The target was a YokE-like PH domain-containing protein from Ureibacillus, possibly just one domain of it. The site in question combined helix, strand and loop residues, including the end of the chain, and the binder was a nanobody. Nothing here was made or assayed: all structures and binding effects were computed.

Target sequence: MSLIAQHPYIKTERKVTRFEQFEIEHERIIYLYTDKVVTQYREFPIMDVMDFSYREIANQGGILYLHTLQGVYPYVVKSSPEAFITSYRAYFK

Starting nanobody: EVQLVESGGGLVQTGDSLRLSCAASGSISDVRYMAWFRQAPGKQRELVARVFKSGLINYADFAKVRFTISRDTAKQTVYLQMSSLRPEDTAVYYCAVGTSRGFYWGQGTQVTVSS

In silico complex, binder last:
């Protein structure tokens, strides 16, 4: 189990007061190991990982998609994850 | 746009061996891996094994000792050799391919292992 790549993603937490609504962005990291993908709250055995894809949104980051047999998991990113996806595809080629 | 044809399933006895085959055709130039999955009645579909273009192989824990995945690149065909079959191996076995365009499933072939 060796670390292959990592990429930051954003998790947004909404705070509500009686007068206002605030959004707080937390930076988290998705890690790609030889045997698993690890996020803040989830681990995916590599055998469950089918691929990654990326949807760019305008002139800012976008959404990194982790495709698994159980479903598709979205991760909001503020920078292109192309190097991360390239590392995955280069190792699992 | 990718066609997958499985064969080799059937009814066998506990302890028997069986070889599954799957031929891929169509738009296959960007295939990254070929794989076998299985789905037993009432259970979720699960990976049995996959083989990447590079020759890298992943096996499920239950398959590591008794099953062997291999491929014939010239024929774009993947095989699953199953040995020492048990009743719990009874399932529909699906061929699958992962490509840069998406993931494609075959129709499946039934394997039934009787006591």
């Amino acid at each position: 189990m060796s670390l292959i790549a990592q990429h930051p993603y954003i998790k947004t937490e909404r705070k509500v007061t009686r007068f206002e609504q605030f959004e707080i962005e937390h930076e988290r990291i998705i890690y790609l190991y030889t045997d698993k993908v690890v996020t803040q709250y989830r681990e995916f055995p590599i055998m469950d990982v089918m691929d990654f894809s990326y949807r760019e949104i305008a002139n800012q980051g976008g959404i990194l998609y982790l495709h698994t047999l159980q479903g598709v998991y979205p991760y909001v990113v503020k920078s292109s994850p192309e190097a991360f996806i390239t590392s995955y595809r280069a190792y699992f080629k | 746009e990718v066609q997958l044809v499985e064969s080799g399933g059937g009814l066998v006895q506990t302890g028997d061996s069986l070889r599954l085959s799957c031929a891929a055709s169509g738009s296959i130039s960007d295939v990254r891996y070929m794989a076998w999955f299985r789905q037993a009645p009432g259970k979720q579909r699960e990976l049995v094994a996959r083989v990447f273009k590079s020759g890298l192989i992943n096996y499920a824990d239950f398959a590591k000792v008794r099953f062997t995945i291999s491929r014939d690149t010239a024929k774009q065909t993947v095989y699953l050799q199953m040995s020492s079959l048990r009743p719990e191996d009874t399932a529909v076995y699906y061929c699958a391919v992962g490509t840069s365009r998406g993931f494609y499933w075959g129709q499946g072939t039934q394997v039934t292992v009787s006591s």

Numbering is sequential along each chain, with no antibody scheme. On the target, the site comprised helical Ile46, Met47, Tyr88, Arg89 and Tyr91, strand residues Met50 and Asp51, and loop residues Val49, Leu69, Phe92 and Lys93. Every swap was made in the nanobody, on the running best.

Step 1 swapped tyrosine 33 to phenylalanine (CDR1), asparagine 58 to glutamine (CDR2) and phenylalanine 103 to methionine (CDR3). Tyr33 had hydrogen-bonded to the target's Met50 backbone, Asn58 had grazed Met47, and Phe103 had rested on Met50. The variant far outperformed the start in silico and became the running best. The longer Gln58 lay against Met47, Met103 stayed on Met50, and Phe33, lacking the hydroxyl, only brushed it. The binder's Arg32 moved its hydrogen bond from the backbone of Phe92 to that of Met50, and its framework Phe37 also reached Met50. A snugger fit around both target methionines may explain the gain, though no swap was isolated.

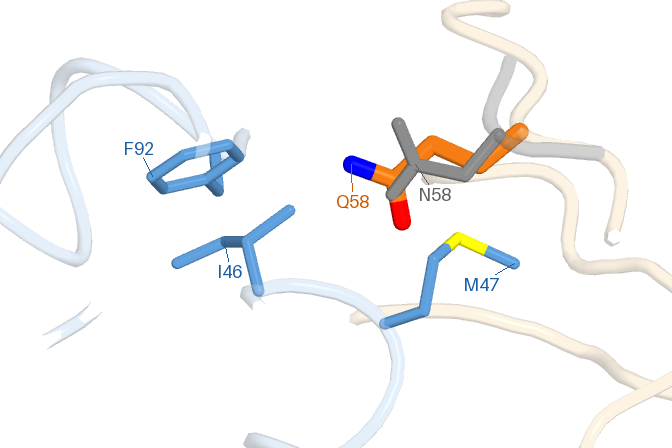
Asparagine 58 to glutamine near the target's Ile46, Met47 and Phe92, with the old side chain gray, the new one orange and target residues blue. Here and below, any dashes link polar atoms that lie close in one sampled model; a bond that most other predictions lack is treated as absent in the text.

Step 2 changed arginine 32 to proline, serine 54 to asparagine (CDR2), and threonine 99 to glutamine and serine 100 to threonine (both CDR3). Besides bonding to Met50, Arg32 had formed a salt bridge with the target's Asp51, close to the like-charged Arg89. Ser54 had touched Lys93 and hydrogen-bonded to its backbone. Thr99 had skimmed Asp51, and Ser100 both Asp51 and Arg89. Predicted affinity was far lower, and the complex could not be modelled reliably. Proline can supply neither of arginine's polar bonds, making it a plausible culprit.

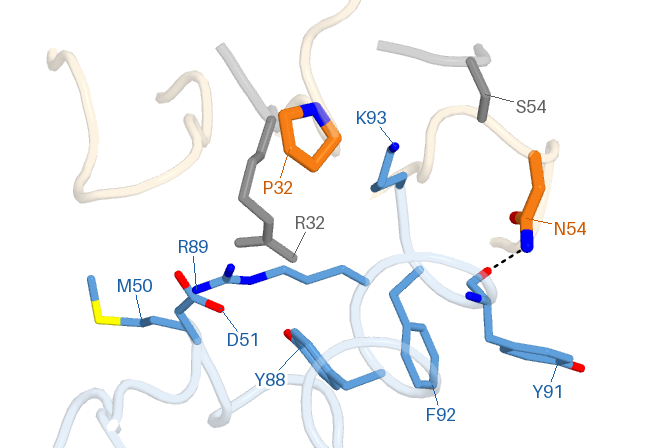
Arginine 32 to proline and serine 54 to asparagine, with target Met50, Asp51, Arg89 and Lys93.

Step 3 swapped only arginine 32 to leucine, at the same contact with Met50 and Asp51. The result was a large predicted loss, with no dependable pose. Leucine offers nonpolar bulk but no charge or side-chain hydrogen bonds, so arginine's polar tip probably anchored the interface.

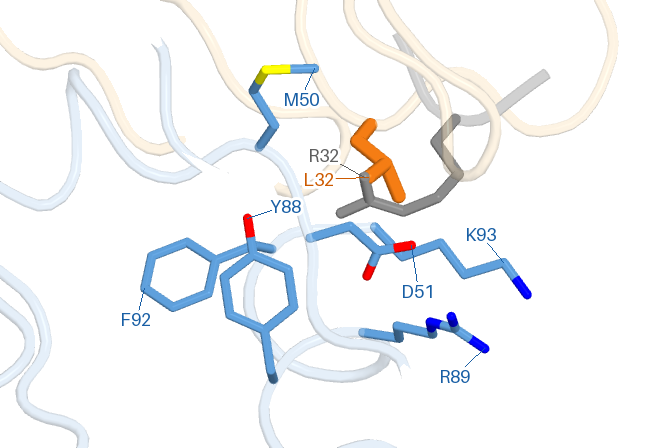
Arginine 32 to leucine beside target Met50, Asp51 and Arg89.

Step 4 changed isoleucine 28 to leucine, at a CDR1 position with no consistent target contact. Predicted affinity was about the same, and the swap was not kept. Leu28 also stayed clear of the target, which likely explains the indifference. Elsewhere, the binder's Arg32 regained its bond to Phe92 and its Trp105 met Leu69, without evident benefit.

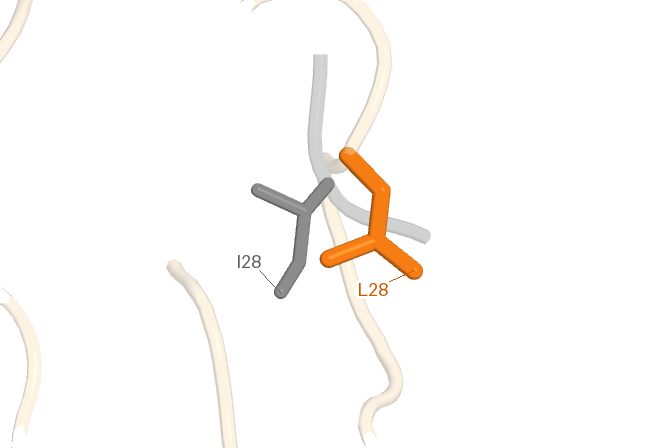
Isoleucine 28 to leucine, with no target residue near enough to draw.

Step 5 swapped tyrosine 59 to phenylalanine in CDR2, where the tyrosine had grazed the target's Met47. The variant performed on a par in silico, so Tyr59 stayed. Phe59 made the same faint contact, suggesting that the hydroxyl mattered little.

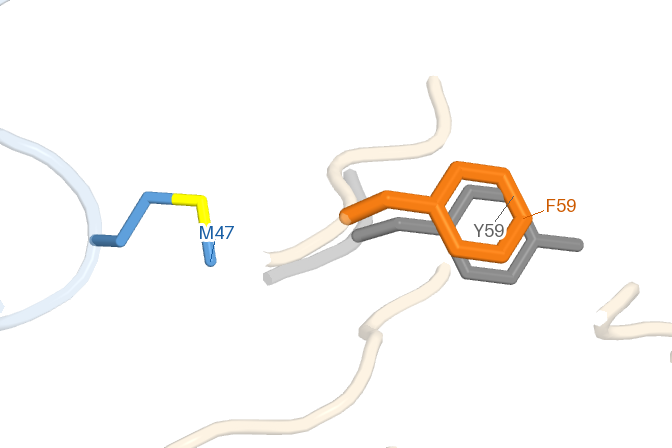
Tyrosine 59 to phenylalanine near target Met47.

Step 6 combined arginine 32 to serine, serine 54 to arginine and leucine 56 to phenylalanine (CDR2). Arg32 had held the target's Met50 and Asp51, Ser54 had bonded to Lys93, and Leu56 had lightly touched Tyr91, Phe92 and Lys93. This design badly underperformed in silico and had no trustworthy placement. Losing the salt bridge may have been enough, although Arg54 would also have put positive charge near the target's lysine.

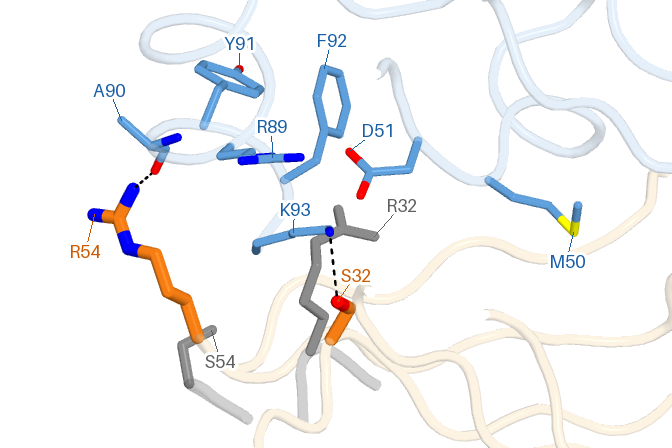
Arginine 32 to serine and serine 54 to arginine, with target Asp51, Phe92 and Lys93.

Step 7 changed tyrosine 59 to lysine, again at the marginal contact with the target's Met47. Predicted affinity fell sharply, and the pose became uncertain. So slight a contact does not explain this; perhaps the ring supported the nanobody's own structure.

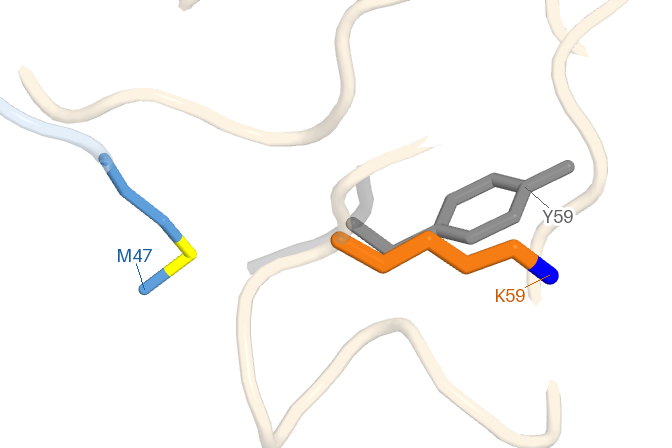
Tyrosine 59 to lysine near target Met47.

Step 8 swapped arginine 32 to glutamate, serine 54 to asparagine, tyrosine 59 to arginine and serine 100 to glycine. Arg32 had paired with the target's Asp51 and Ser54 with Lys93, while Tyr59 had brushed Met47 and Ser100 had brushed Asp51 and Arg89. A large predicted loss followed, without a reliable complex. Glu32 would have faced Asp51 with like charge, and Arg59 resembled the lysine of step 7, so either could have been responsible.

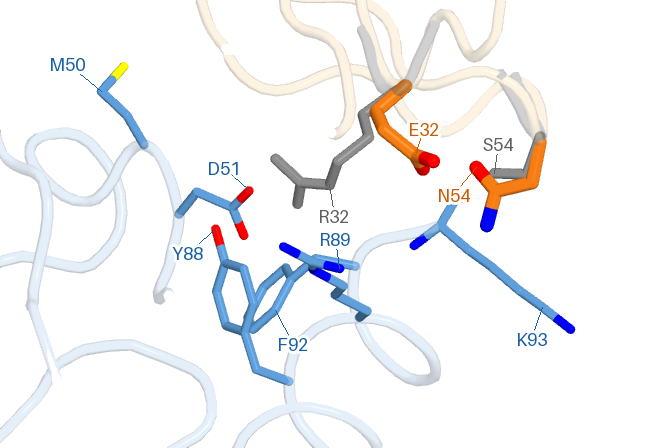
Arginine 32 to glutamate and serine 54 to asparagine, overlaid on the earlier pose near target Asp51 and Lys93.

Step 9 changed phenylalanine 33 to leucine, phenylalanine 52 to serine (CDR2) and serine 54 to threonine. Phe33 had skimmed the target's Met50, Phe52 had lain against Phe92 and Lys93, and Ser54 had bonded to Lys93. The variant fell far behind in silico, with no credible pose. Small, polar Ser52 probably could not cover the target's aromatic ring, though the other swaps may have contributed.

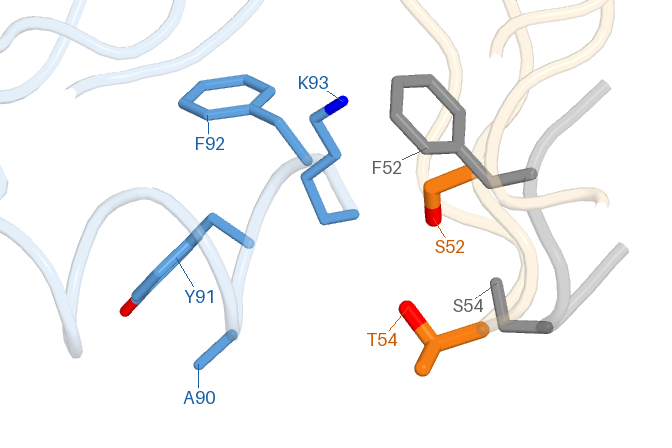
Phenylalanine 52 to serine and serine 54 to threonine, with target Tyr91, Phe92 and Lys93.

Step 10 swapped serine 100 to glutamine, where the serine had only just reached the target's Asp51 and Arg89. Predicted affinity was essentially unchanged, and the running best stood. Gln100 leaned on Arg89 and the binder's Arg32 met Tyr88, but these additions apparently counted for little.

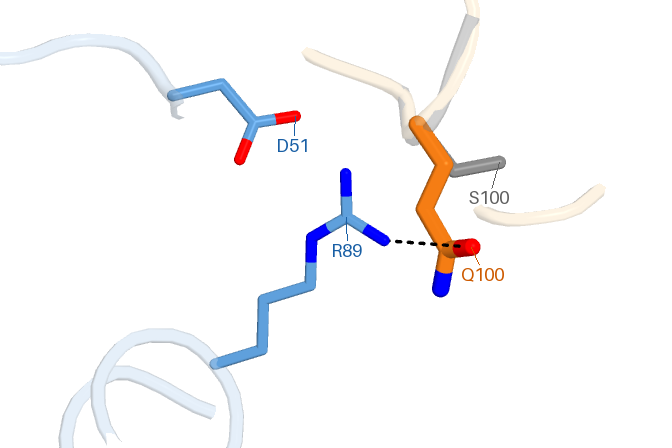
Serine 100 to glutamine beside target Asp51 and Arg89.

Step 11 changed serine 54 to leucine, replacing a residue that had touched the target's Lys93 and hydrogen-bonded to its backbone. This brought a clear predicted gain and a new running best. Leu54 gave up the bond but still lay against Lys93. The binder's Leu56 formed a backbone-to-backbone hydrogen bond with that lysine, and Arg32 settled against Tyr88. The benefit may therefore have come from a reseated loop more than from leucine's bulk.

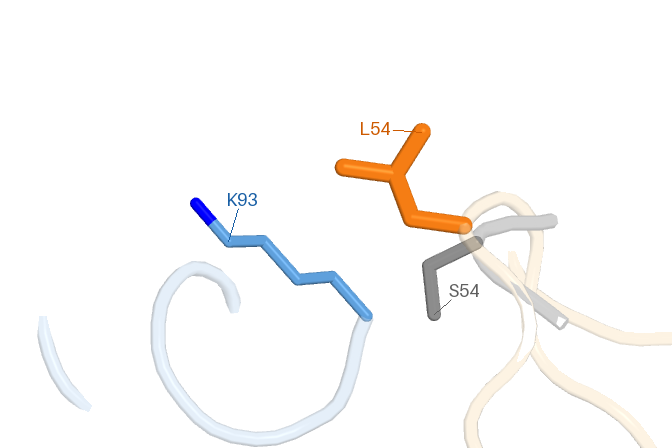
Serine 54 to leucine beside target Lys93.

Step 12 swapped lysine 53 to serine and leucine 54 to glycine in CDR2, and serine 100 to threonine and arginine 101 to glycine in CDR3. Lys53 had grazed the target's Lys93, Leu54 had rested on it, Ser100 had skimmed Asp51 and Arg89, and Arg101 had had no lasting contact. The variant plainly outperformed the running best in silico and replaced it. Thr100 sat against Arg89, Gly54 only brushed Lys93, and Ser53 and Gly101 made no regular contact. Shedding positive charge may have eased the approach to Arg89 and Lys93, but the credit could not be divided.

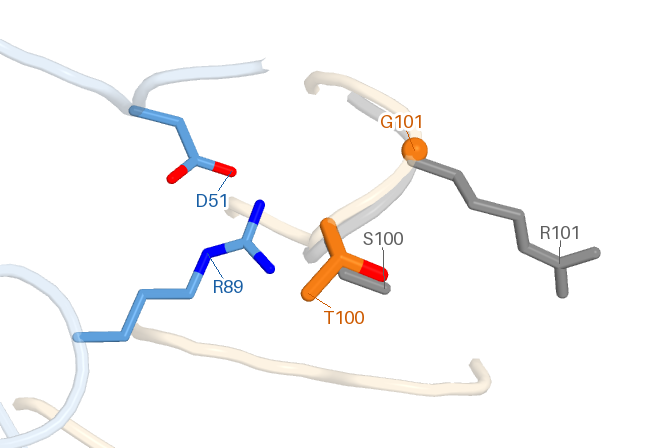
Serine 100 to threonine and arginine 101 to glycine, with target Asp51 and Arg89.

Step 13 combined arginine 50 to valine (CDR2), leucine 56 to valine and threonine 100 to glutamate. Arg50 had hydrogen-bonded to the backbone of the target's Ile46 and Val49, Leu56 had covered Phe92 and bonded to Lys93, and Thr100 had touched Arg89. Predicted affinity was much lower, and no firm pose emerged. Valine's side chain cannot donate hydrogen bonds to backbone carbonyls, so losing Arg50 was a likely cause.

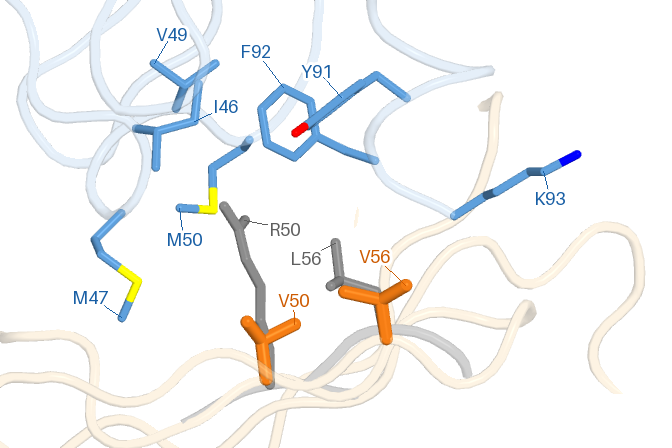
Arginine 50 to valine and leucine 56 to valine, overlaid on the earlier pose with target Ile46, Val49 and Phe92.

Step 14 swapped arginine 50 to valine, phenylalanine 52 to glutamate, tyrosine 59 to methionine and threonine 100 to glutamine. On the target, these had respectively bonded to Ile46 and Val49, covered Phe92 and Lys93, grazed Met47 and touched Arg89. The predicted loss was large, and the binder's placement unresolved. Removing Arg50's bonds or putting a charge against Phe92 might each account for it.

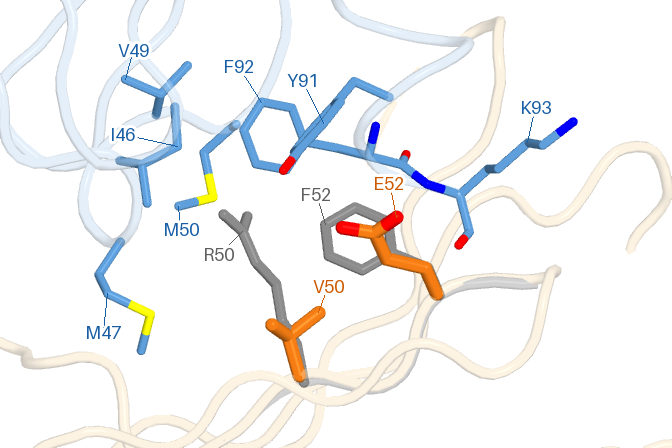
Arginine 50 to valine and phenylalanine 52 to glutamate, overlaid on the earlier pose with target Ile46, Val49 and Phe92.

Step 15 changed tyrosine 59 to histidine, at the fringe of the target's Met47. In silico the designs were about level, and Tyr59 was retained. His59 brushed Met47 just as lightly. Alongside the phenylalanine and lysine results, this suggested that a flat ring was what mattered.

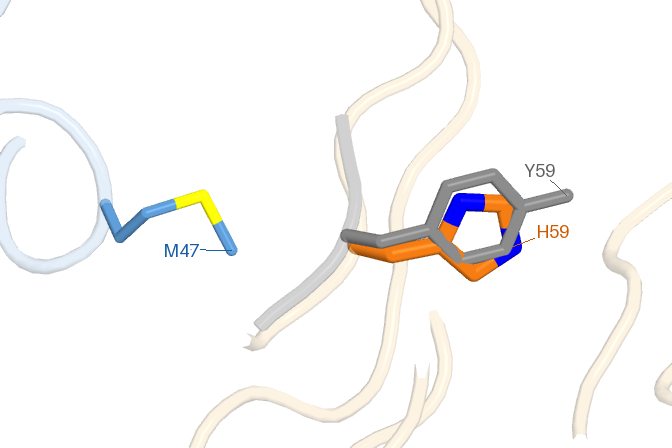
Tyrosine 59 to histidine near target Met47.

Step 16 swapped phenylalanine 52 to leucine, glycine 55 to phenylalanine and tyrosine 59 to leucine, all in CDR2. Phe52 had rested on the target's Phe92 and Lys93, Gly55 had skimmed Lys93, and Tyr59 had skimmed Met47. The variant underperformed heavily in silico and could not be placed with confidence. Both original rings were gone, and a bulky residue at 55 may have strained the loop; these effects were not separated.

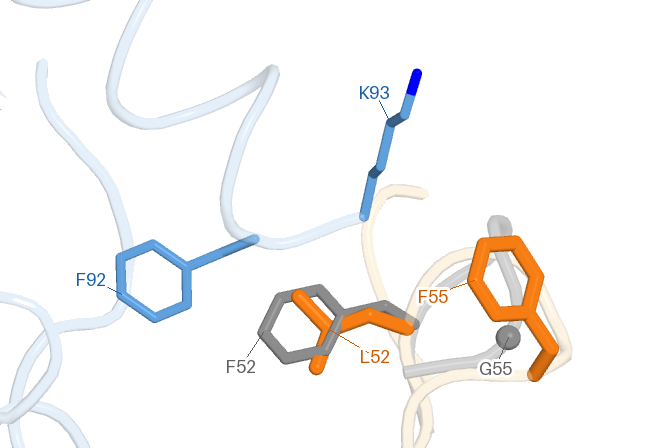
Phenylalanine 52 to leucine and glycine 55 to phenylalanine, overlaid on the earlier pose with target Phe92 and Lys93.

The overall best was the step 12 design, which far outperformed the start in silico and had a confidently modelled interface. It carried Phe33, Gln58 and Met103 from step 1, plus Ser53, Gly54, Thr100 and Gly101.

Final nanobody: EVQLVESGGGLVQTGDSLRLSCAASGSISDVRFMAWFRQAPGKQRELVARVFSGGLIQYADFAKVRFTISRDTAKQTVYLQMSSLRPEDTAVYYCAVGTTGGMYWGQGTQVTVSS

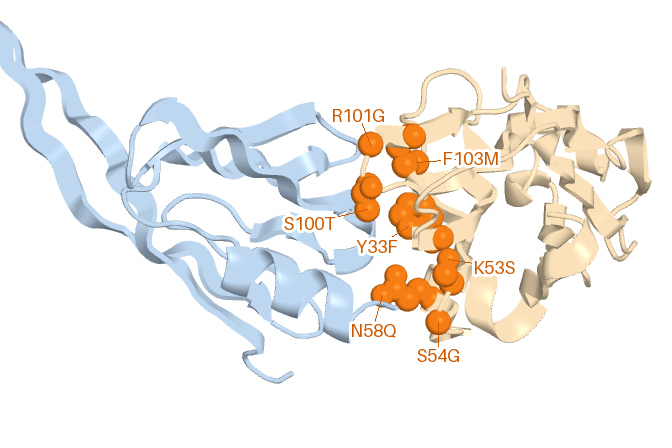
The final complex, with the target pale blue, the nanobody pale orange and side chains that differ from the start as orange spheres.

The predictions favored long, positively charged hydrogen-bond donors at binder positions 32 and 50. Arg32 paired with the target's Asp51 and bonded to Tyr88 and the Met50 backbone, while Arg50 held the backbone of Ile46 and Val49. Only Arg32 was tested alone. Around them, the favored design covered hydrophobic target surface: Phe37 and Met103 on Met50, Phe37 on Leu69, Leu47 and Gln58 on Met47, and Phe52 and Leu56 on Phe92, with Leu56's backbone bonded to Lys93. Small, uncharged residues at 53, 54, 100 and 101 were favored as a group. The predictions argued against replacing either anchoring arginine, against losing the aromatic ring at 59 and, on evidence from combined swaps only, against losing the ring at 52.